Fitting a minibinder to a basic loop and a nonpolar strand surface

A site that sets positive charges beside exposed hydrocarbon poses two chemical problems at once. A partner must compensate the charged groups for any water it displaces, and it must match the shape of the nonpolar surface. The target here, an RNA-binding protein from Sphingomonadales, offered such a site, with arginine and lysine in loops and hydrophobic side chains on strands. All structures and binding outcomes described here were predictions, unsupported by any experimental measurement of affinity.

Target sequence: MRIDKLLFFLRFAKSRTLAQGWAEAGHIRVNGRRVEKASAPIAKGDVITMPIGEAVVTLKLLSLPVRRGPACEAQLCYQLID

Starting minibinder, 81 residues: SPSPADLVMDYMASLGEDGDEAYQQFIAVQIRVMASGSPEIQRRFNELLDRFERLAAEKGHREAFSEFWDALTELDREIRG

Predicted starting complex, target first:
């Protein structure tokens, strides 16, 4: 699954266009490696680290979302890591 | 039917670029509430969302969001403090 689609489906980005810019800005890491393309592949079990507002968030992807659904559906797809 | 959280996020999305910073800050607060592990903080956050839903139906989204945002900012200050 593309990271830009993932960010949009999980409601971290309010639009696909913002998700694309985010991934291309180079501030997102997947399994410790910097992502530079909006099309970067994401799979179950990946660990994602990204800035959201003034916070840095690390999450483990438990399942792939199949749509941009309600927030509660999105939250079931990941687990926050301290 | 959409949850109160979905309603407030959709409202901020409807504002175009003017809503971008608010949307990001809301997600940051939502994550801090989840990470707090505090049932009291979670309950207070849920109450703010429920109030937004009620006020939006009563007096419109703009006024409801203004009250919601002020309360959200205060809650976030308490979590971070």
């Amino acid at each position: 699954m593309r990271i830009d689609k993932l960010l949009f489906f999980l409601r971290f980005a309010k639009s696909r266009t913002l998700a694309q810019g985010w991934a291309e800005a180079g501030h997102i890491r997947v399994n410790g490696r910097r992502v530079e393309k909006a099309s970067a592949p994401i799979a179950k079990g990946d660990v994602i680290t990204m800035p959201i507002g003034e916070a840095v968030v690390t999450l483990k992807l438990l399942s792939l979302p199949v749509r941009r659904g309600p927030a509660c559906e999105a939250q079931l797809c990941y687990q926050l890591i301290d | 039917s959409p949850s109160p959280a979905d309603l407030v996020m959709d409202y901020m999305a409807s504002l175009g670029e003017d809503g971008d910073e608010a949307y990001q800050q809301f997600i940051a607060v939502q994550i801090r509430v989840m990470a707090s592990g505090s049932p009291e903080i979670q309950r207070r956050f849920n109450e703010l969302l429920d109030r937004f839903e009620r006020l939006a139906a009563e007096k419109g989204h703009r006024e409801a969001f203004s009250e919601f945002w002020d309360a959200l900012t205060e809650l976030d200050r308490e979590i971070r403090g």

In the starting model, the binder's first helix and the beginning of its second faced the target's Arg11, Lys14 and Arg68. The second helix continued across the target's Phe12, Ile52, Val57 and Leu80. Each mutant was made from the current lead, the best design up to that point, and compared with it.

The first mutant combined Tyr23Arg, Gln24Glu and Met34Phe, and computed binding went down sharply. Binder Tyr23 had hydrogen-bonded to the target's Arg68 and Arg11 backbone, Gln24 to the backbone of target Phe12 and Gly53, and Met34 had rested against target Leu80. The mutant could not be placed reliably on the target. An arginine among basic residues may have been repelled, but no single swap could be blamed.

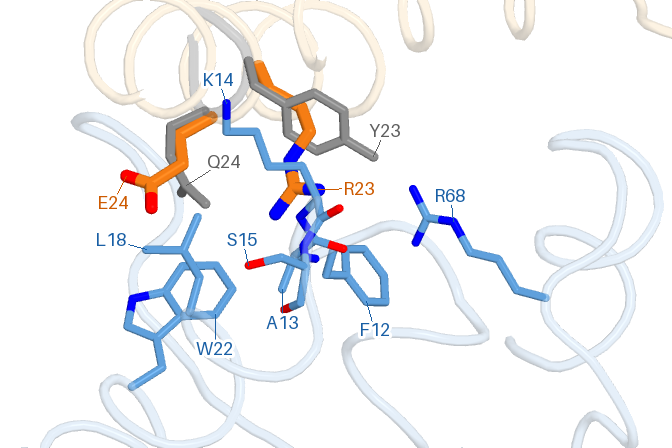
Tyr23Arg and Gln24Glu are laid onto the earlier pose near target Phe12, Lys14, Trp22 and Arg68, with old side chains gray, new ones orange and target residues blue. Dashes in these pictures mark polar contacts in a single prediction; a bond that most other predictions lack is treated as absent in the text.

Ala13Glu, in the first helix, was predicted to be advantageous and gave a new lead. The alanine had touched only the target's Lys14. Glutamate kept that contact and formed salt bridges with target Arg11 and Arg68, while binder Asp10 lost its bridge to Arg11. Bringing negative charge close to this basic cluster probably accounted for the gain.

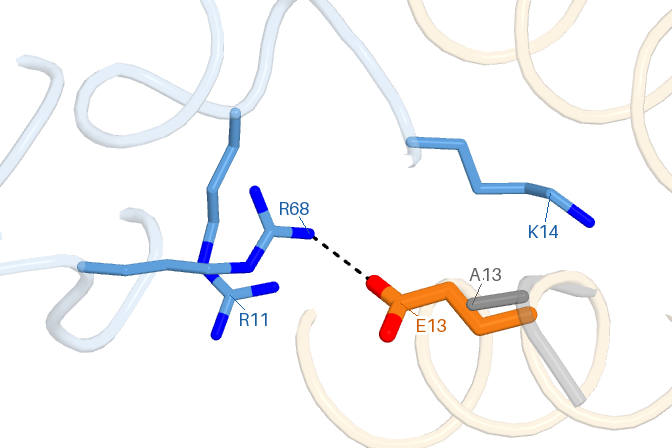
Ala13Glu is shown with target Arg11, Lys14 and Arg68.

A mutant carrying Glu13Gln, Ile27Phe and Ala28Ser came out far behind in the prediction. Glutamine removed the charge that had paired with the two target arginines, and the other swaps altered residues that had both lain against target Ile52. No dependable bound structure emerged, so lost attraction and crowding by the phenyl ring remained only possible explanations.

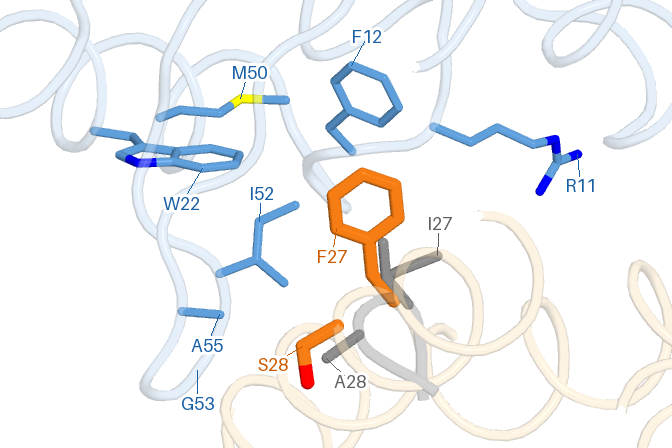
Ile27Phe and Ala28Ser appear near target Phe12, Trp22, Ile52 and Gly53.

With Met12Leu and Gln24Asn, computed binding went up, and both swaps were carried forward. Binder position 12 only grazed the target's Lys14 before and after. In the current lead Gln24 had leaned on target Trp22, whereas the shorter asparagine made faint contact with Ile52 and Gly53. These contacts did not explain the improvement, and neither swap was tested alone.

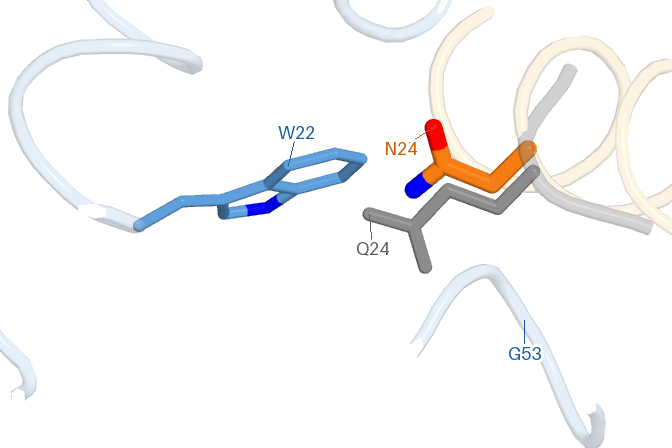
Gln24Asn is shown beside target Trp22 and Gly53.

Leu12Phe was predicted to be harmful, and the leucine stayed. Both side chains merely brushed the target's Lys14, so the interface offered no clear reason. The aromatic ring may have fitted less comfortably within the binder itself.

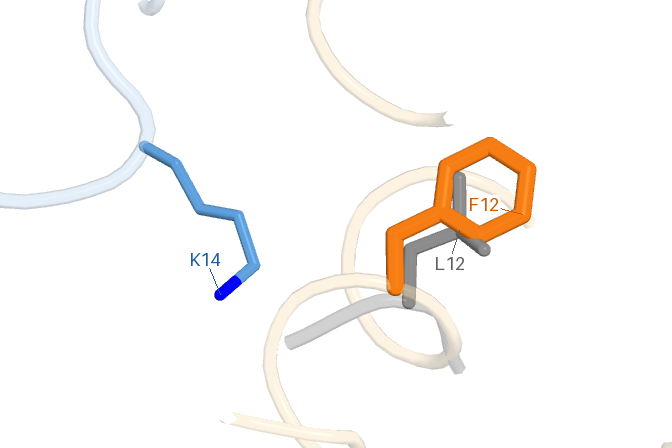
Leu12Phe is drawn with target Lys14.

Pairing Ile31Gly with Met34Phe sent computed binding steeply down. In the current lead, Ile31 had covered the target's Phe12, Val57 and Leu80, and Met34 had lain along Gln75, Tyr78 and Leu80. The mutant had no trustworthy bound arrangement. Glycine removes a nonpolar side chain and tends to weaken a helix, making it a plausible cause, although the rigid phenylalanine could also have contributed.

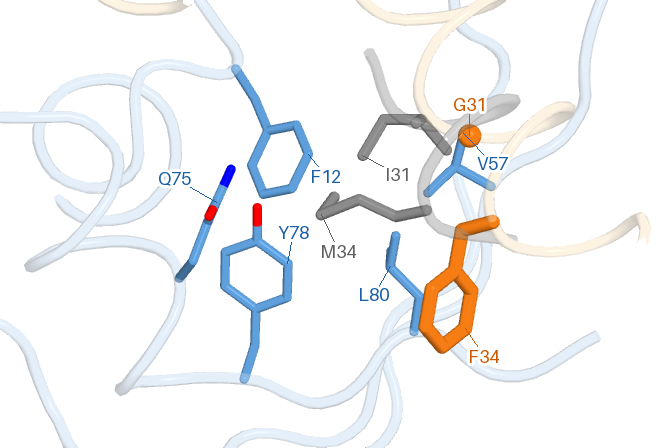
Ile31Gly and Met34Phe appear with target Phe12, Val57, Gln75, Tyr78 and Leu80.

The mutant with Leu7Gln, Ile27Val and Asn46Asp came out ahead in the prediction and became the current lead. Binder positions 7 and 46 had no persistent contact with the target in either form. Ile27 had touched target Ile52, while the smaller valine met both Ile52 and Phe12. A better nonpolar fit was possible, but so were indirect effects of the other two swaps, including the added negative charge.

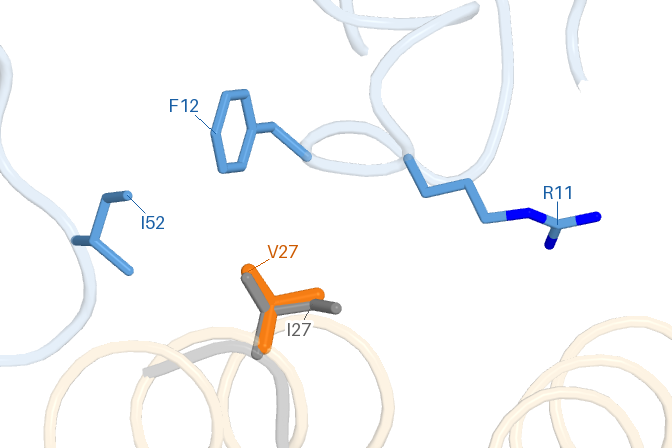
Ile27Val is shown among target Arg11, Phe12 and Ile52.

Computed binding went down with Glu17Leu, near the beginning of the second helix, and the swap was dropped. Neither residue made more than glancing contact with target Lys14, so direct contacts left the result unexplained. Losing a negative charge near a basic surface, or exposing leucine to water, might have carried a cost.

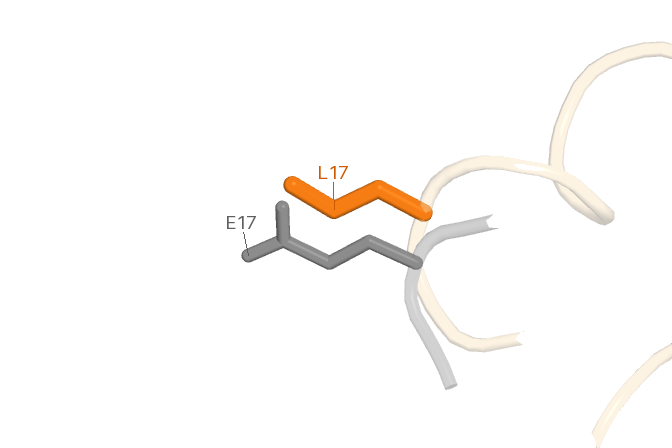
Glu17Leu is shown with no target residue close enough to be drawn.

Together, Glu13Asp, Ile31Leu and Met34Arg were predicted to be severely damaging. Aspartate still touched the target's Lys14 but formed neither arginine salt bridge. Leucine kept the isoleucine's partners and added target Ile52, while arginine kept the methionine's partners and added a hydrogen bond to target Tyr78. Extra contacts therefore did not guarantee a better design. Placing a charge on a largely nonpolar patch may have been costly, though this mutant could not separate the three effects.

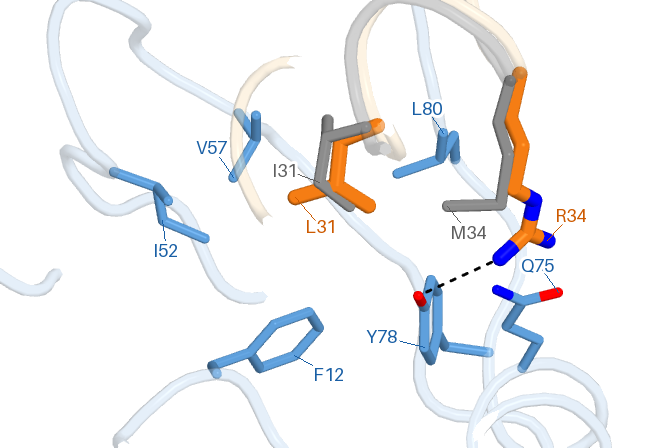
Ile31Leu and Met34Arg are drawn with target Phe12, Ile52, Val57, Gln75, Tyr78 and Leu80.

The combination of Asp6Val, Tyr23His and Ile31Tyr fell far behind in the prediction. Valine gave up the aspartate's contact with target Pro70 and its hydrogen bond to the Ala71 backbone. Histidine touched target Arg11 without either of the tyrosine's hydrogen bonds, and the new Tyr31 retained only target Val57. The whole binder shifted, drawing its Met9 away from Arg11 and its Glu13 away from Lys14 and Arg68. The disruption thus reached well beyond the swapped residues.

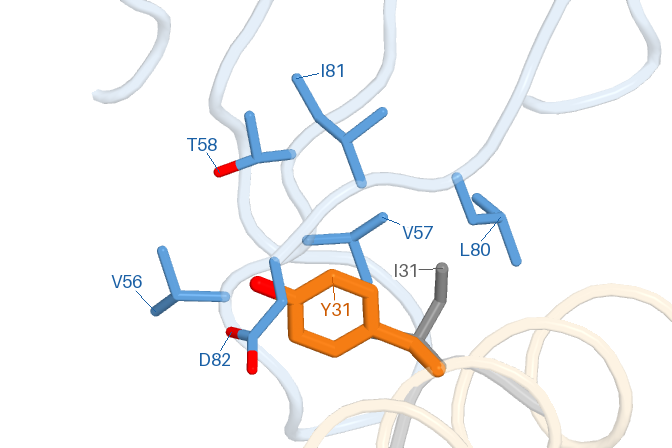
Ile31Tyr is shown near target Val56, Val57, Thr58 and Leu80, with the old binder laid onto the new pose.

For Met9Lys, Leu12Tyr and Arg80Met, the prediction was a large drop in binding. Binder Met9 had rested on target Arg11, Leu12 had scarcely reached Lys14, and Arg80, in the fourth helix, had formed a salt bridge with target Glu54. The mutant's position on the target was too uncertain to interpret. Setting lysine beside an arginine and removing an ion pair could both have hurt, as could another aromatic residue at position 12.

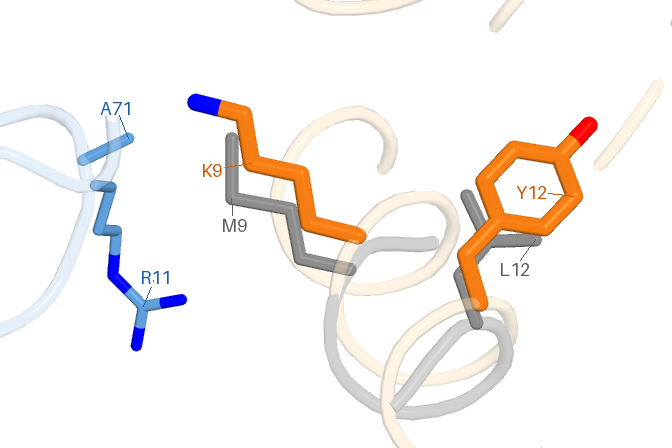
Met9Lys and Leu12Tyr appear with target Arg11 and Ala71.

Ala28Ser alone was predicted to be harmless but brought no clear gain, so the current lead kept alanine. The methyl group had sat against the target's Ile52, whereas serine only skimmed Ile52 and Gly53. This tolerance suggested that the earlier loss with Glu13Gln, Ile27Phe and Ala28Ser owed more to one or both of the other swaps.

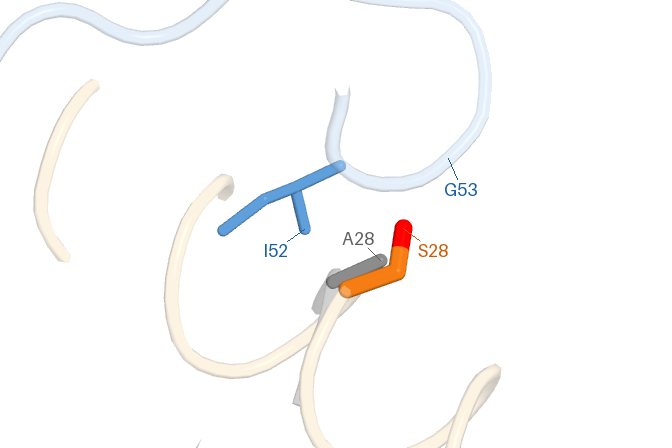
Ala28Ser is shown beside target Ile52 and Gly53.

Tyr23Phe was predicted to be highly damaging. The ring still lay against the target's Ala13 and Lys14, but the hydrogen bonds to Arg68 and the Arg11 backbone disappeared, along with the packing against Arg11. Because the swap removed only a hydroxyl group, it pointed strongly to that group as an anchor. A phenolic hydroxyl can both donate and accept hydrogen bonds, which would suit a place between a backbone carbonyl and an arginine.

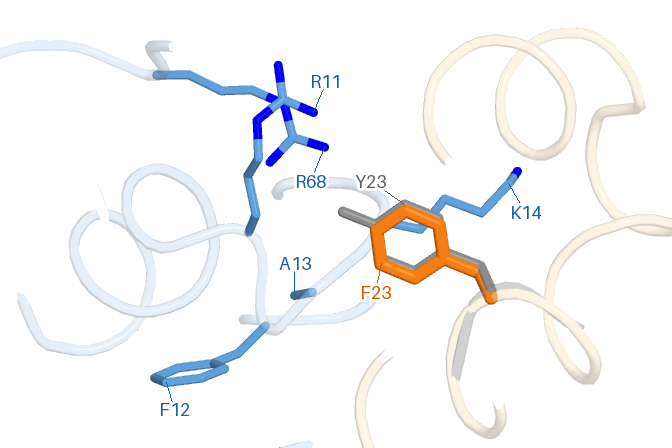
Tyr23Phe is drawn among target Arg11, Phe12, Ala13, Lys14 and Arg68.

Computed binding rose with Met9Phe, and this mutant became the current lead. Methionine had contacted the target's Arg11, and phenylalanine kept that partner while also reaching Ala71. A broad, flat ring can lie well against an arginine side chain, and fuller coverage of this loop surface was the likely benefit.

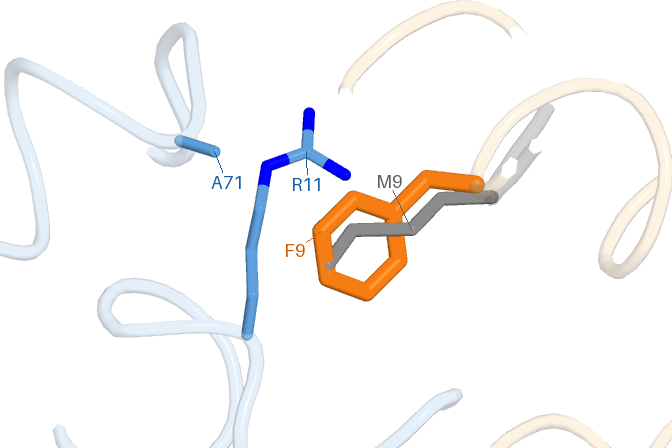
Met9Phe is shown with target Arg11 and Ala71.

A mutant bearing Tyr23Glu and Val27Thr came out far behind in the prediction. The swaps removed the tyrosine's ring and hydroxyl from the basic loop and put a polar group where valine had met target Phe12. No credible complex was obtained. Although the swaps were not separated, the result suggested that adding negative charge could not make up for those specific interactions.

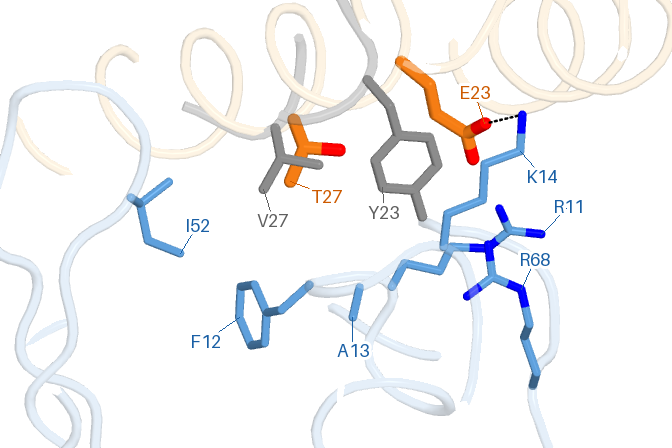
Tyr23Glu and Val27Thr appear near target Arg11, Phe12, Lys14, Ile52 and Arg68.

Phe9Leu with Ala28Trp was predicted to be very harmful. Leucine held on to the target's Arg11 but lost Ala71, and tryptophan lay against target Ile52 and Gly53. Elsewhere, binder Asp6 and Asp10 gained salt bridges to Arg11, while Ile31 parted from target Leu80. The bulky indole may have disturbed the seating of the second helix, but its effect could not be distinguished from the loss of the ring at position 9.

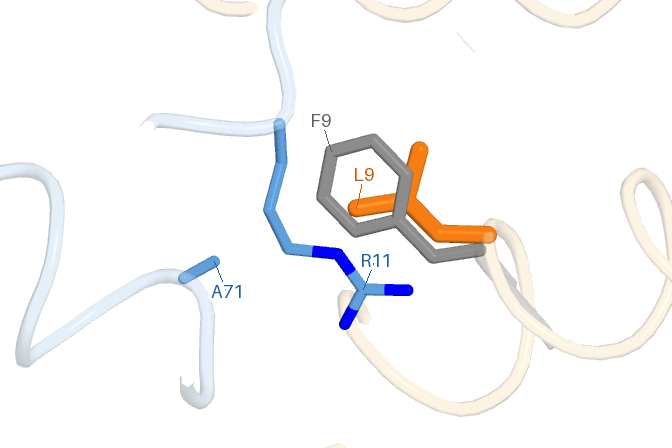
Phe9Leu is drawn beside target Arg11 and Ala71.

On its own, Glu13Asp was predicted to be tolerated, with binding about unchanged, and glutamate was retained. The shorter side chain lost both salt bridges and made only marginal contact with the target's Lys14 and Arg68. Nearby negative charge therefore seemed to matter more than exact ion pairing. The result also cast suspicion on Ile31Leu or Met34Arg in the earlier mutant that shared this swap.

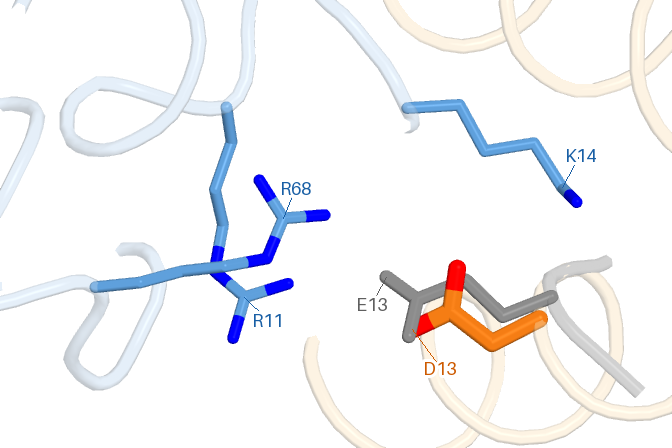
Glu13Asp is shown with target Arg11, Lys14 and Arg68.

The best design overall was the lead established by Met9Phe. It carried Leu7Gln, Met9Phe, Met12Leu, Ala13Glu, Gln24Asn, Ile27Val and Asn46Asp. Its predicted binding was far better than that of the starting design, and its interface was modelled with confidence.

Final sequence: SPSPADQVFDYLESLGEDGDEAYNQFVAVQIRVMASGSPEIQRRFDELLDRFERLAAEKGHREAFSEFWDALTELDREIRG

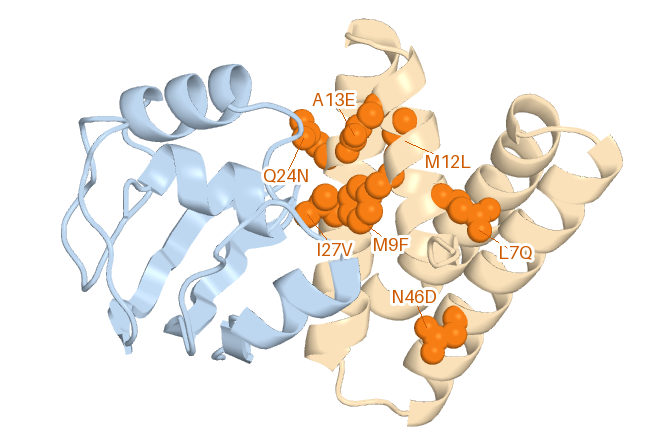
The whole final complex is shown with the target pale blue, the binder pale orange and the side chains that differ from the start as orange spheres.

At the target's basic loops, the predictions favored a binder with tyrosine at position 23, its hydroxyl linking Arg68 to the Arg11 backbone. They also favored phenylalanine at position 9, against target Arg11 and Ala71, and an acidic residue of either length at position 13. Around these, binder Asp20 and the Gly16 backbone held target Lys14, Asp6 met target Pro70 and Ala71, and Arg80 paired with target Glu54, although none of these supporting contacts was tested in isolation.

Across the nonpolar surface, the favored binder kept side chains of modest size: valine at 27 against target Phe12, alanine or serine at 28 beside Ile52, isoleucine at 31 over Phe12, Val57 and Leu80, and methionine at 34 along Gln75, Tyr78 and Leu80. Single swaps argued against removing the hydroxyl at 23, placing phenylalanine at 12 or exchanging the glutamate at 17 for leucine. Combined swaps argued, less conclusively, against positive charge at 9, 23 or 34, glycine at 31, and large aromatic rings at 27, 28, 31 or 34.